Side-chain swaps in a minibinder for Immunity protein 26

A cysteine, set in a loop between an aspartate and an isoleucine, marks the site that a 91-residue minibinder covers on Immunity protein 26 from Ruminococcus. The structures and binding effects described here may be reasonable, but all are computed and none is measured.

The target, possibly one domain of the protein: MRRIVGNVGAFKLPNGEYGFGRIFKYADVAFYRHIGKNEKDLPKTEDYAFIVGVYNSSVSLMKYVEKRPYVTESEVTSPPTYIRDCISGEYSIYYANGDIVPSTYEECKNLEVCAVWELSHVIDRLMGDDKWQKCMAL

The starting binder: SIMVEGMENLTIKEMRELVNSPEFFEFSKDPKNLEAAKEGFRKFLLNHLPPPQVSALMIQLDHSIRKRGKTPEDRAQLLVEFANTVLDAIE

The two are predicted to dock like this:
């Protein structure tokens, strides 16, 4: 599918079920916690498992299923992510609009790491394979 | 350039030898060469780490260079320090 904010795409999981993602602003996609039995078994609420940056090539692998309207831009804006400088150990917060602000471990510990994902690794995360998640923070 | 040609196919040991060489440091002081070295190291990391981790690491490097890379020497040194830190972590 094309990257159009508010559009929902489906993708097949290894177990034959379906995952869903909603296109957010910038590079971000919000992946639903709901897993469908088929591509028509859509999520009924905006309950996301996680929200991450995704390559355009990975968005192209998703199949358009629905356009979901939104009222405010914040509804389709990802929460901030963090950057940890692996040399200095210093933390920063990365806002969806590109702003970067110095921060602390305490402020970043529950944030998503600033990274860009391929759909195959999104699928691994949805299926509960967390071996690579532990390696995200160096 | 020949300095970074085939960089992605090096072993961890060979990469460590390369990034710690005086020739690599001098090469990396030129802005175009620095970007080529970063790209070579990114491709090398894709052979060792999942793509989301590689992207997070390269974003960290870019941020560090932007914040602390005042001179060509500083930027080359930051790349060398980054590479050694990452190589130590993946060994």

The binder's helix 4 runs from target Trp117 and His121, past Val116 and Ile83, to the acidic Asp85 and Glu90. Its helix 5 lies against the target's loop cysteine, Cys86, and against Ile87 and Leu138. Each candidate is made from the best design so far and compared with it, and only swaps that improve the prediction are carried forward.

(1) A56I enlarges a helix 4 alanine that grazes target Val113, Cys114, Ala115 and Met136. Predicted binding is weaker. Isoleucine presses on Val113 and Ala115 while binder Gln60 leaves target Ile83, so the added bulk may shift the helix.

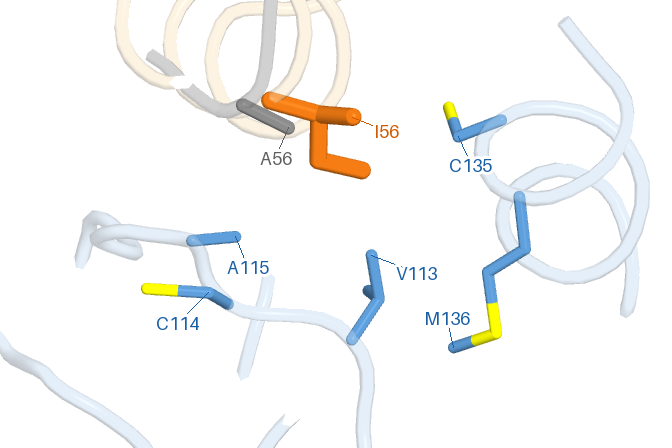
A56I, with the old side chain gray, the new one orange, and target residues including Val113, Ala115 and Met136 blue. Dashes in these pictures mark polar contacts in a single prediction; only those that persist from model to model count as bonds in the text.

(2) E81I replaces a helix 5 glutamate that rests against target Ile87. The result is a predicted loss. Isoleucine touches the same residue, so the contacts leave the difference unexplained.

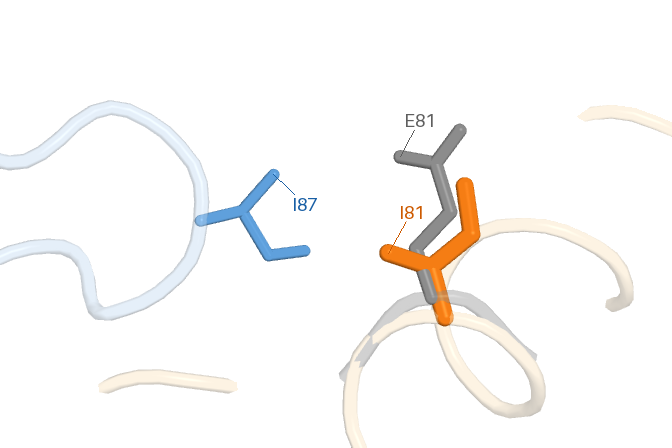
E81I beside target Ile87.

(3) E81F puts an aromatic ring in place of that glutamate on target Ile87. It scores below the starting design. The ring meets Ile87 and binder Arg68 gains a hydrogen bond to target Ser88, but binder Thr85 leaves target Cys86. Position 81 may prefer a polar side chain despite its hydrophobic partner.

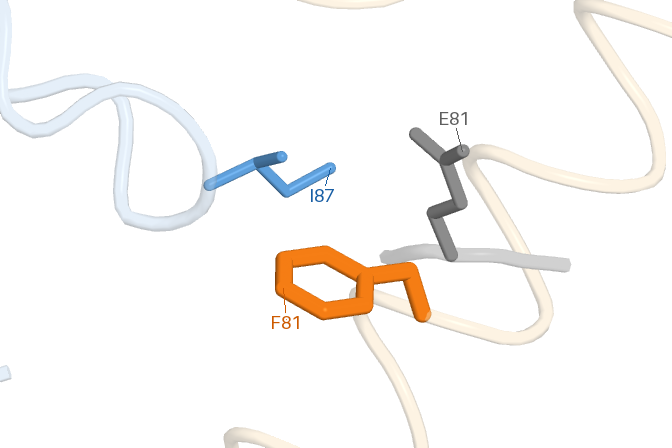
E81F beside target Ile87.

(4) S55Y changes a helix 4 serine that touches target Val116 and hydrogen-bonds to its backbone. A large predicted loss follows. The ring reaches the target's Tyr55, Val116 and Glu118, hydrogen-bonding to the last, but the backbone bond is gone. Wider contact apparently cannot replace that short polar link.

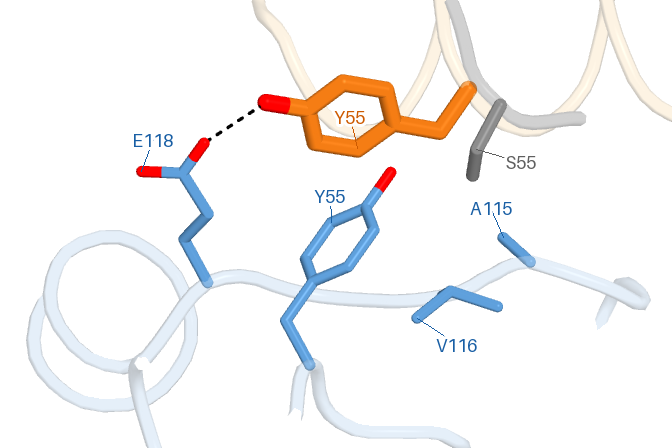
S55Y among target Tyr55, Val116 and Glu118.

(5) P51R+S55L alters a helix 4 proline lying on target His121 and the serine bonded to target Val116. The pair comes out far behind in the prediction. The model cannot place this binder reliably, so its contacts are unknown. Leucine lacks serine's hydroxyl, but either swap could be responsible.

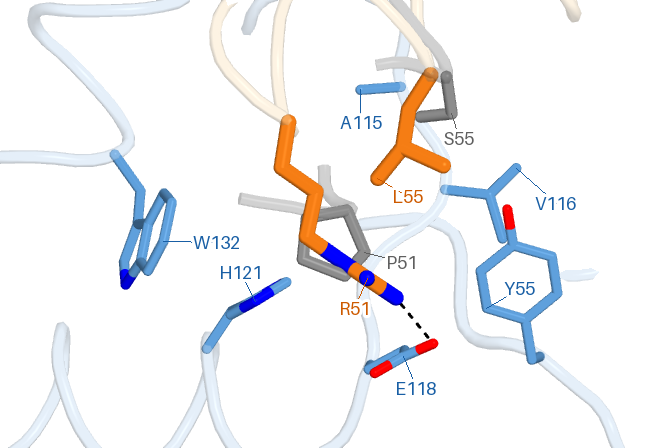
P51R+S55L with target Val116, Glu118, His121 and Trp132.

(6) P51S exchanges only the proline on target His121. Predicted binding is stronger, and the swap is carried forward. Serine hydrogen-bonds to His121, and binder Val86 now meets target Leu138. A small polar group probably suits the histidine better than nonpolar contact alone.

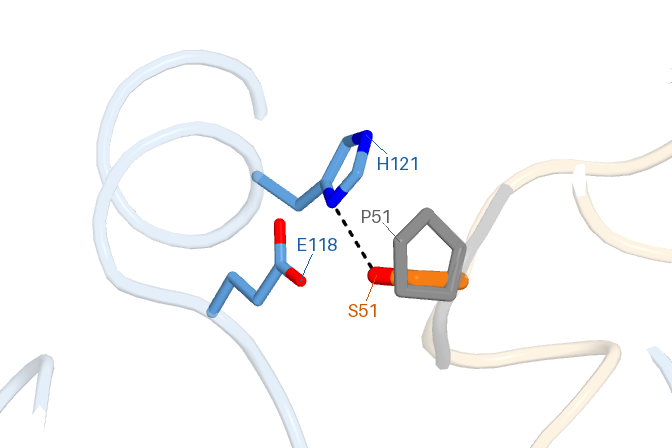
P51S near target Glu118 and His121.

(7) R68H replaces the helix 4 arginine that forms a salt bridge with target Asp85. It is expected to reduce affinity greatly. Histidine keeps a hydrogen bond to Asp85, but binder Gln60 loses its bonds to the backbone of target Arg84 and Cys86, and binder Thr85 loses contact with Cys86. Arginine's charge and reach may steady this whole region.

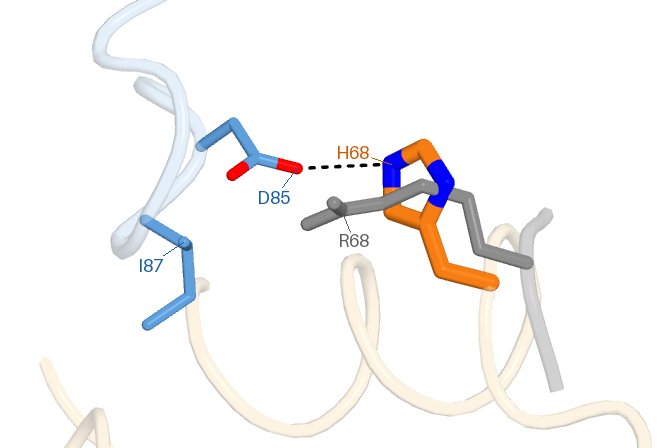
R68H near target Asp85 and Ile87.

(8) P52L changes a helix 4 proline nestled against target Trp117, His121 and Trp132. The candidate scores below the best design so far. Leucine trades Trp132 for target Met136, and binder Ser51 switches its hydrogen bond from His121 to target Glu118. The compact proline seems to fit these aromatic rings better.

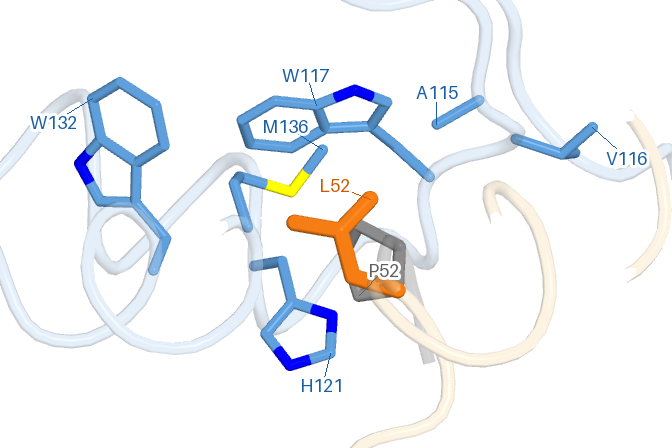
P52L among target Trp117, His121, Trp132 and Met136.

(9) A56F adds a ring to the alanine that skims target Val113, Cys114 and Ala115. Predicted binding is much weaker. Phenylalanine reaches target Tyr82, Val113 and Met136, but binder Ile59 parts from target Ala115, and binder Val86 from target Leu138. As with isoleucine, bulk here probably disturbs the seating of the helix.

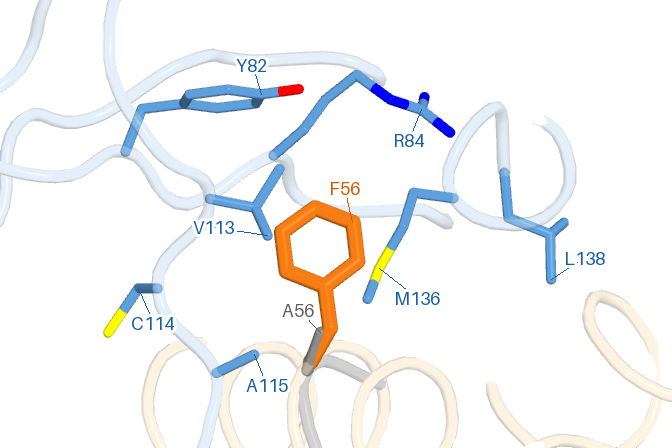
A56F among target Tyr82, Val113, Ala115 and Met136.

(10) Q60Y replaces the helix 4 glutamine that hydrogen-bonds to the backbone of target Arg84 and Cys86. The predicted loss is large. Tyrosine lies against target Ile83, Asp85 and Cys86 without those bonds, while binder Val86 and Ala89 lose target Leu138. The ring may be too big for the space.

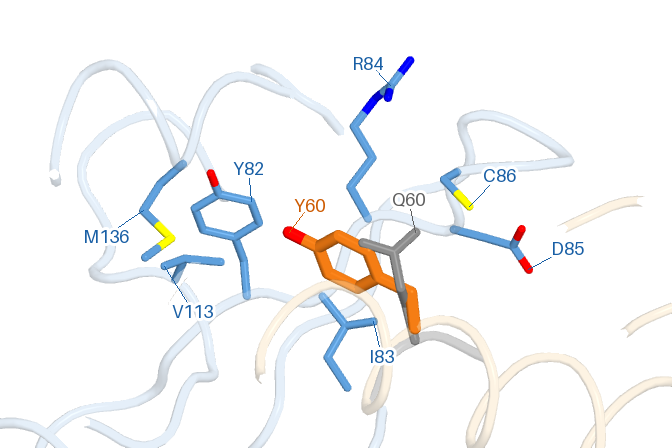
Q60Y beside target Ile83, Arg84, Asp85 and Cys86.

(11) S55K puts lysine where serine bonds to the backbone of target Val116. It scores far below the best design so far. Lysine still touches Val116 but makes no hydrogen bond there, and binder Ile59 loses target Ala115. This again suggests a need for a small hydroxyl-bearing residue.

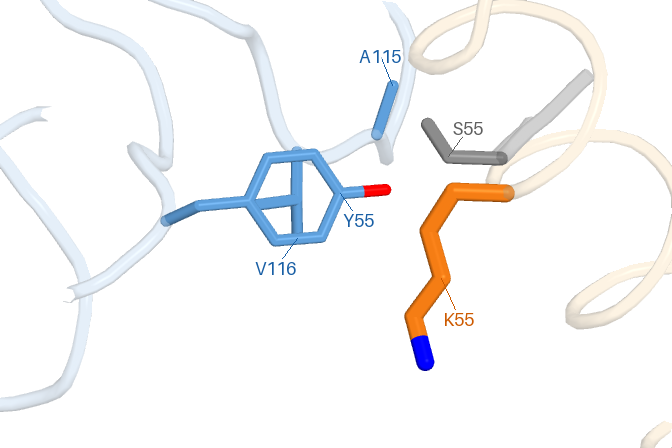
S55K near target Tyr55, Ala115 and Val116.

(12) P50W+L78W replaces a loop proline touching target Trp132 and a helix 5 leucine brushing target Ile87. The pair comes out behind in the prediction. Binder Trp50 spreads over target Trp117, His121, Asp124, Lys131 and Trp132, and binder Trp78 rests on Ile87. Binder Gln60 loses its bond to target Cys86, hinting at a disturbed fit that cannot be assigned to either swap.

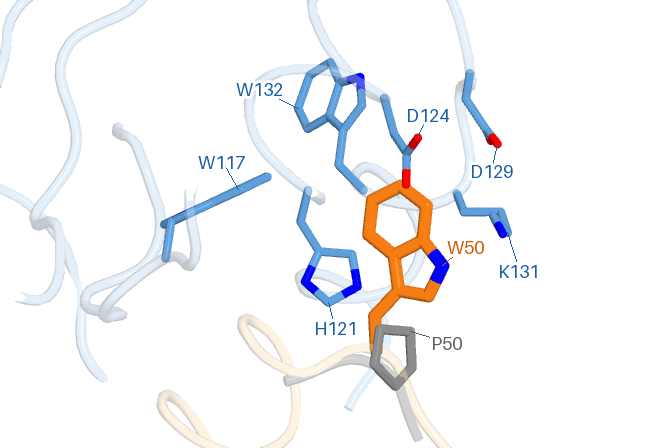
P50W among target Trp117, His121, Asp124, Lys131 and Trp132.

(13) Q60Y+E81L changes the glutamine bonded to target Arg84 and Cys86 and the glutamate on target Ile87. Predicted binding is far weaker. Tyrosine contacts target Ile83 and Arg84 without the backbone bonds, and leucine keeps Ile87. Tyrosine alone gives a large predicted loss in candidate 10, so it could account for this one.

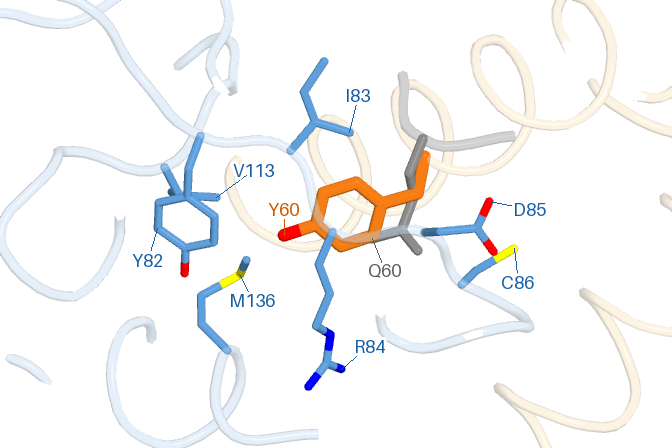
Q60Y with target Ile83, Arg84 and Cys86.

(14) S64A+T85I replaces a helix 4 serine hydrogen-bonded to target Asp85 and a helix 5 threonine on target Cys86. The result is a predicted gain, and both swaps are kept. Alanine only grazes Asp85, while isoleucine covers target Cys86 and Ile87, and binder Phe82 also reaches Ile87. Better hydrophobic cover may outweigh the lost hydrogen bonds, which include that from binder Gln60 to Cys86.

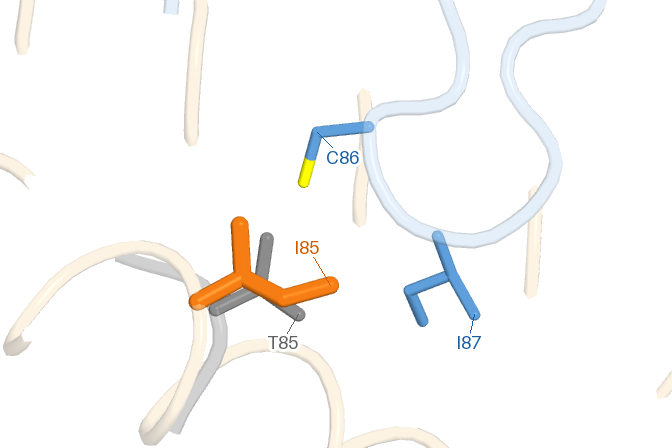
T85I against target Cys86 and Ile87.

(15) F25A+A64S trims a helix 2 phenylalanine with no lasting target contact and returns the alanine near target Asp85 to serine. Predicted binding is essentially unchanged, and neither swap is kept. Ala25 of the binder stays off the target, and serine regains its bond to Asp85. That bond seems to matter little, unless the two swaps offset each other.

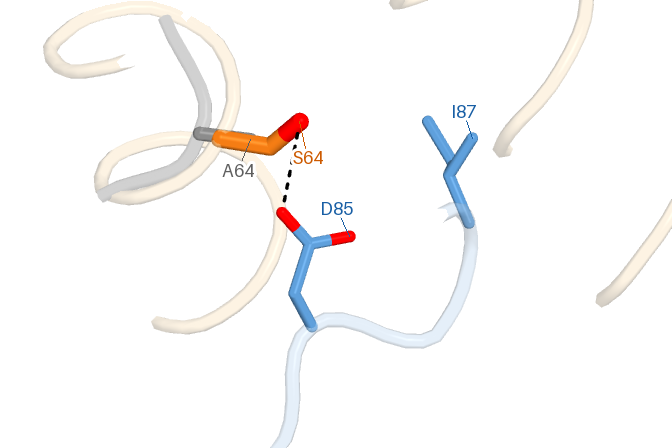
A64S near target Asp85 and Ile87.

(16) I59L+H63F alters two helix 4 residues: an isoleucine on target Ile83 and Cys114, and a histidine that touches target Ile83 and Ile100 and hydrogen-bonds to Ser92. The pair is expected to reduce affinity sharply. Leucine keeps only Cys114, and phenylalanine keeps the histidine's neighbors without the bond. Altered branching, lost polarity or both may be the cause.

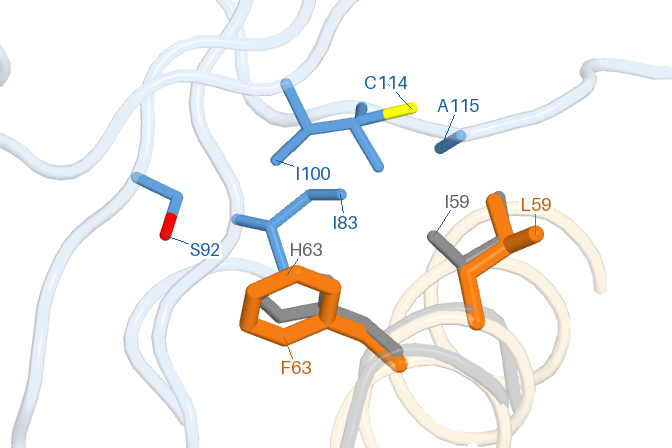
I59L+H63F among target Ile83, Ser92, Ile100 and Cys114.

(17) K67E+F82L reverses the charge of a helix 4 lysine paired with target Glu90 and shrinks a helix 5 phenylalanine on target Cys86 and Ile87. This brings a predicted loss. Leucine retains both partners, but the salt bridge disappears, as does the bond from binder His63 to target Ser92. Charge repulsion is a plausible cause, though neither swap is tested alone.

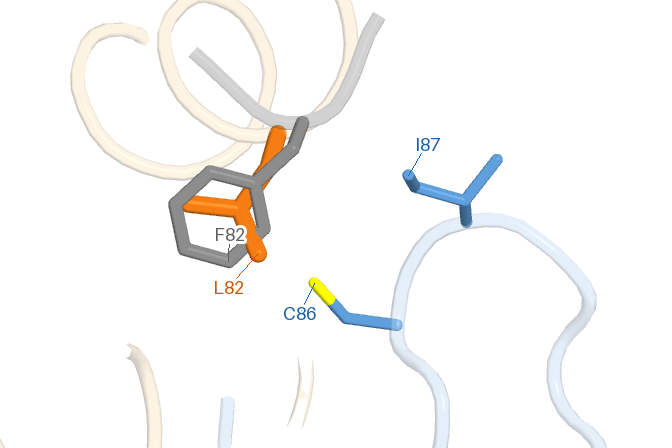
F82L against target Cys86 and Ile87.

(18) L57Y+R66V changes a helix 4 leucine on target Leu138 and an arginine of the same helix that brushes target Ile100. The candidate comes out about level in the prediction and is set aside. Neither new residue holds a steady contact, suggesting that the old contacts contribute little.

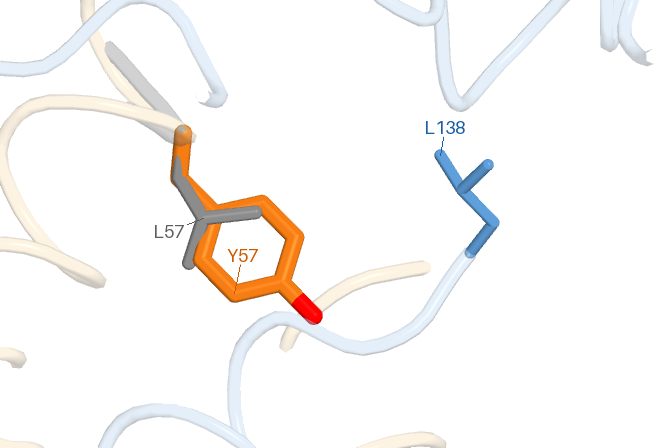
L57Y near target Leu138.

(19) Q60S shortens the glutamine that now lies against target Ile83 and Arg84 and bonds to the latter's backbone. It is expected to enhance affinity and is kept. Serine only skims target Ile83 through Cys86, so its contacts do not explain the gain. Given the results with tyrosine, relief of crowding may matter more here than a backbone bond.

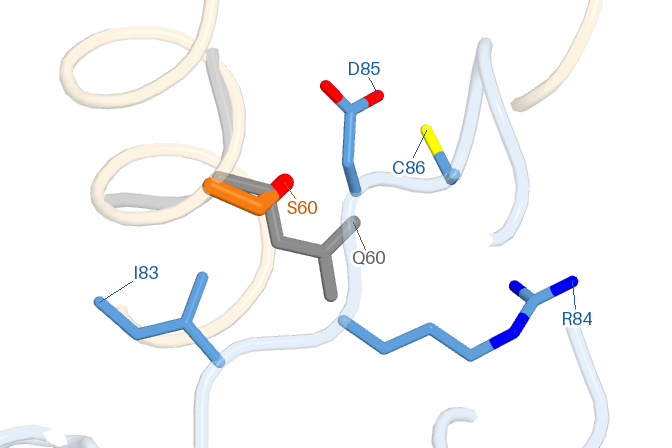
Q60S beside target Ile83, Arg84, Asp85 and Cys86.

The best design overall is candidate 19, which carries P51S+Q60S+S64A+T85I. It comes out far ahead of the start in the prediction, and its interface is modelled with confidence.

Its sequence: SIMVEGMENLTIKEMRELVNSPEFFEFSKDPKNLEAAKEGFRKFLLNHLPSPQVSALMISLDHAIRKRGKTPEDRAQLLVEFANIVLDAIE

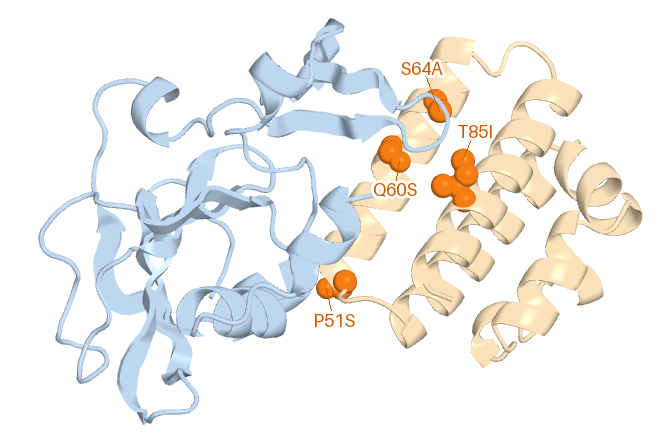
The final complex, with the target pale blue, the binder pale orange and the side chains that differ from the start as orange spheres.

The predictions favor a binder whose helix 4 sits close to the target and carries well-placed polar groups. At one end, binder Ser51 bonds to target His121, a compact Pro52 fits against target Trp117, and Ser55 bonds to the backbone of target Val116. In the middle, binder Ile59 and His63, tested only together, cover target Ile83, with the histidine bonding to target Ser92. At the other end, the target's Asp85 and Glu90 appear to call for positive charge, supplied by binder Arg68 and, on less direct evidence, Lys67.

Small side chains are favored at binder positions 56 and 60, and either alanine or serine seems to serve at 64. On helix 5, the favored arrangement covers target Cys86 and Ile87 with the hydrophobic binder residues Phe82 and Ile85 while keeping glutamate at 81. The predictions argue against bulk at binder positions 55, 56 and 60, hydrophobic replacements at 81 and loss of the salt bridges, even where a new side chain touches more of the target.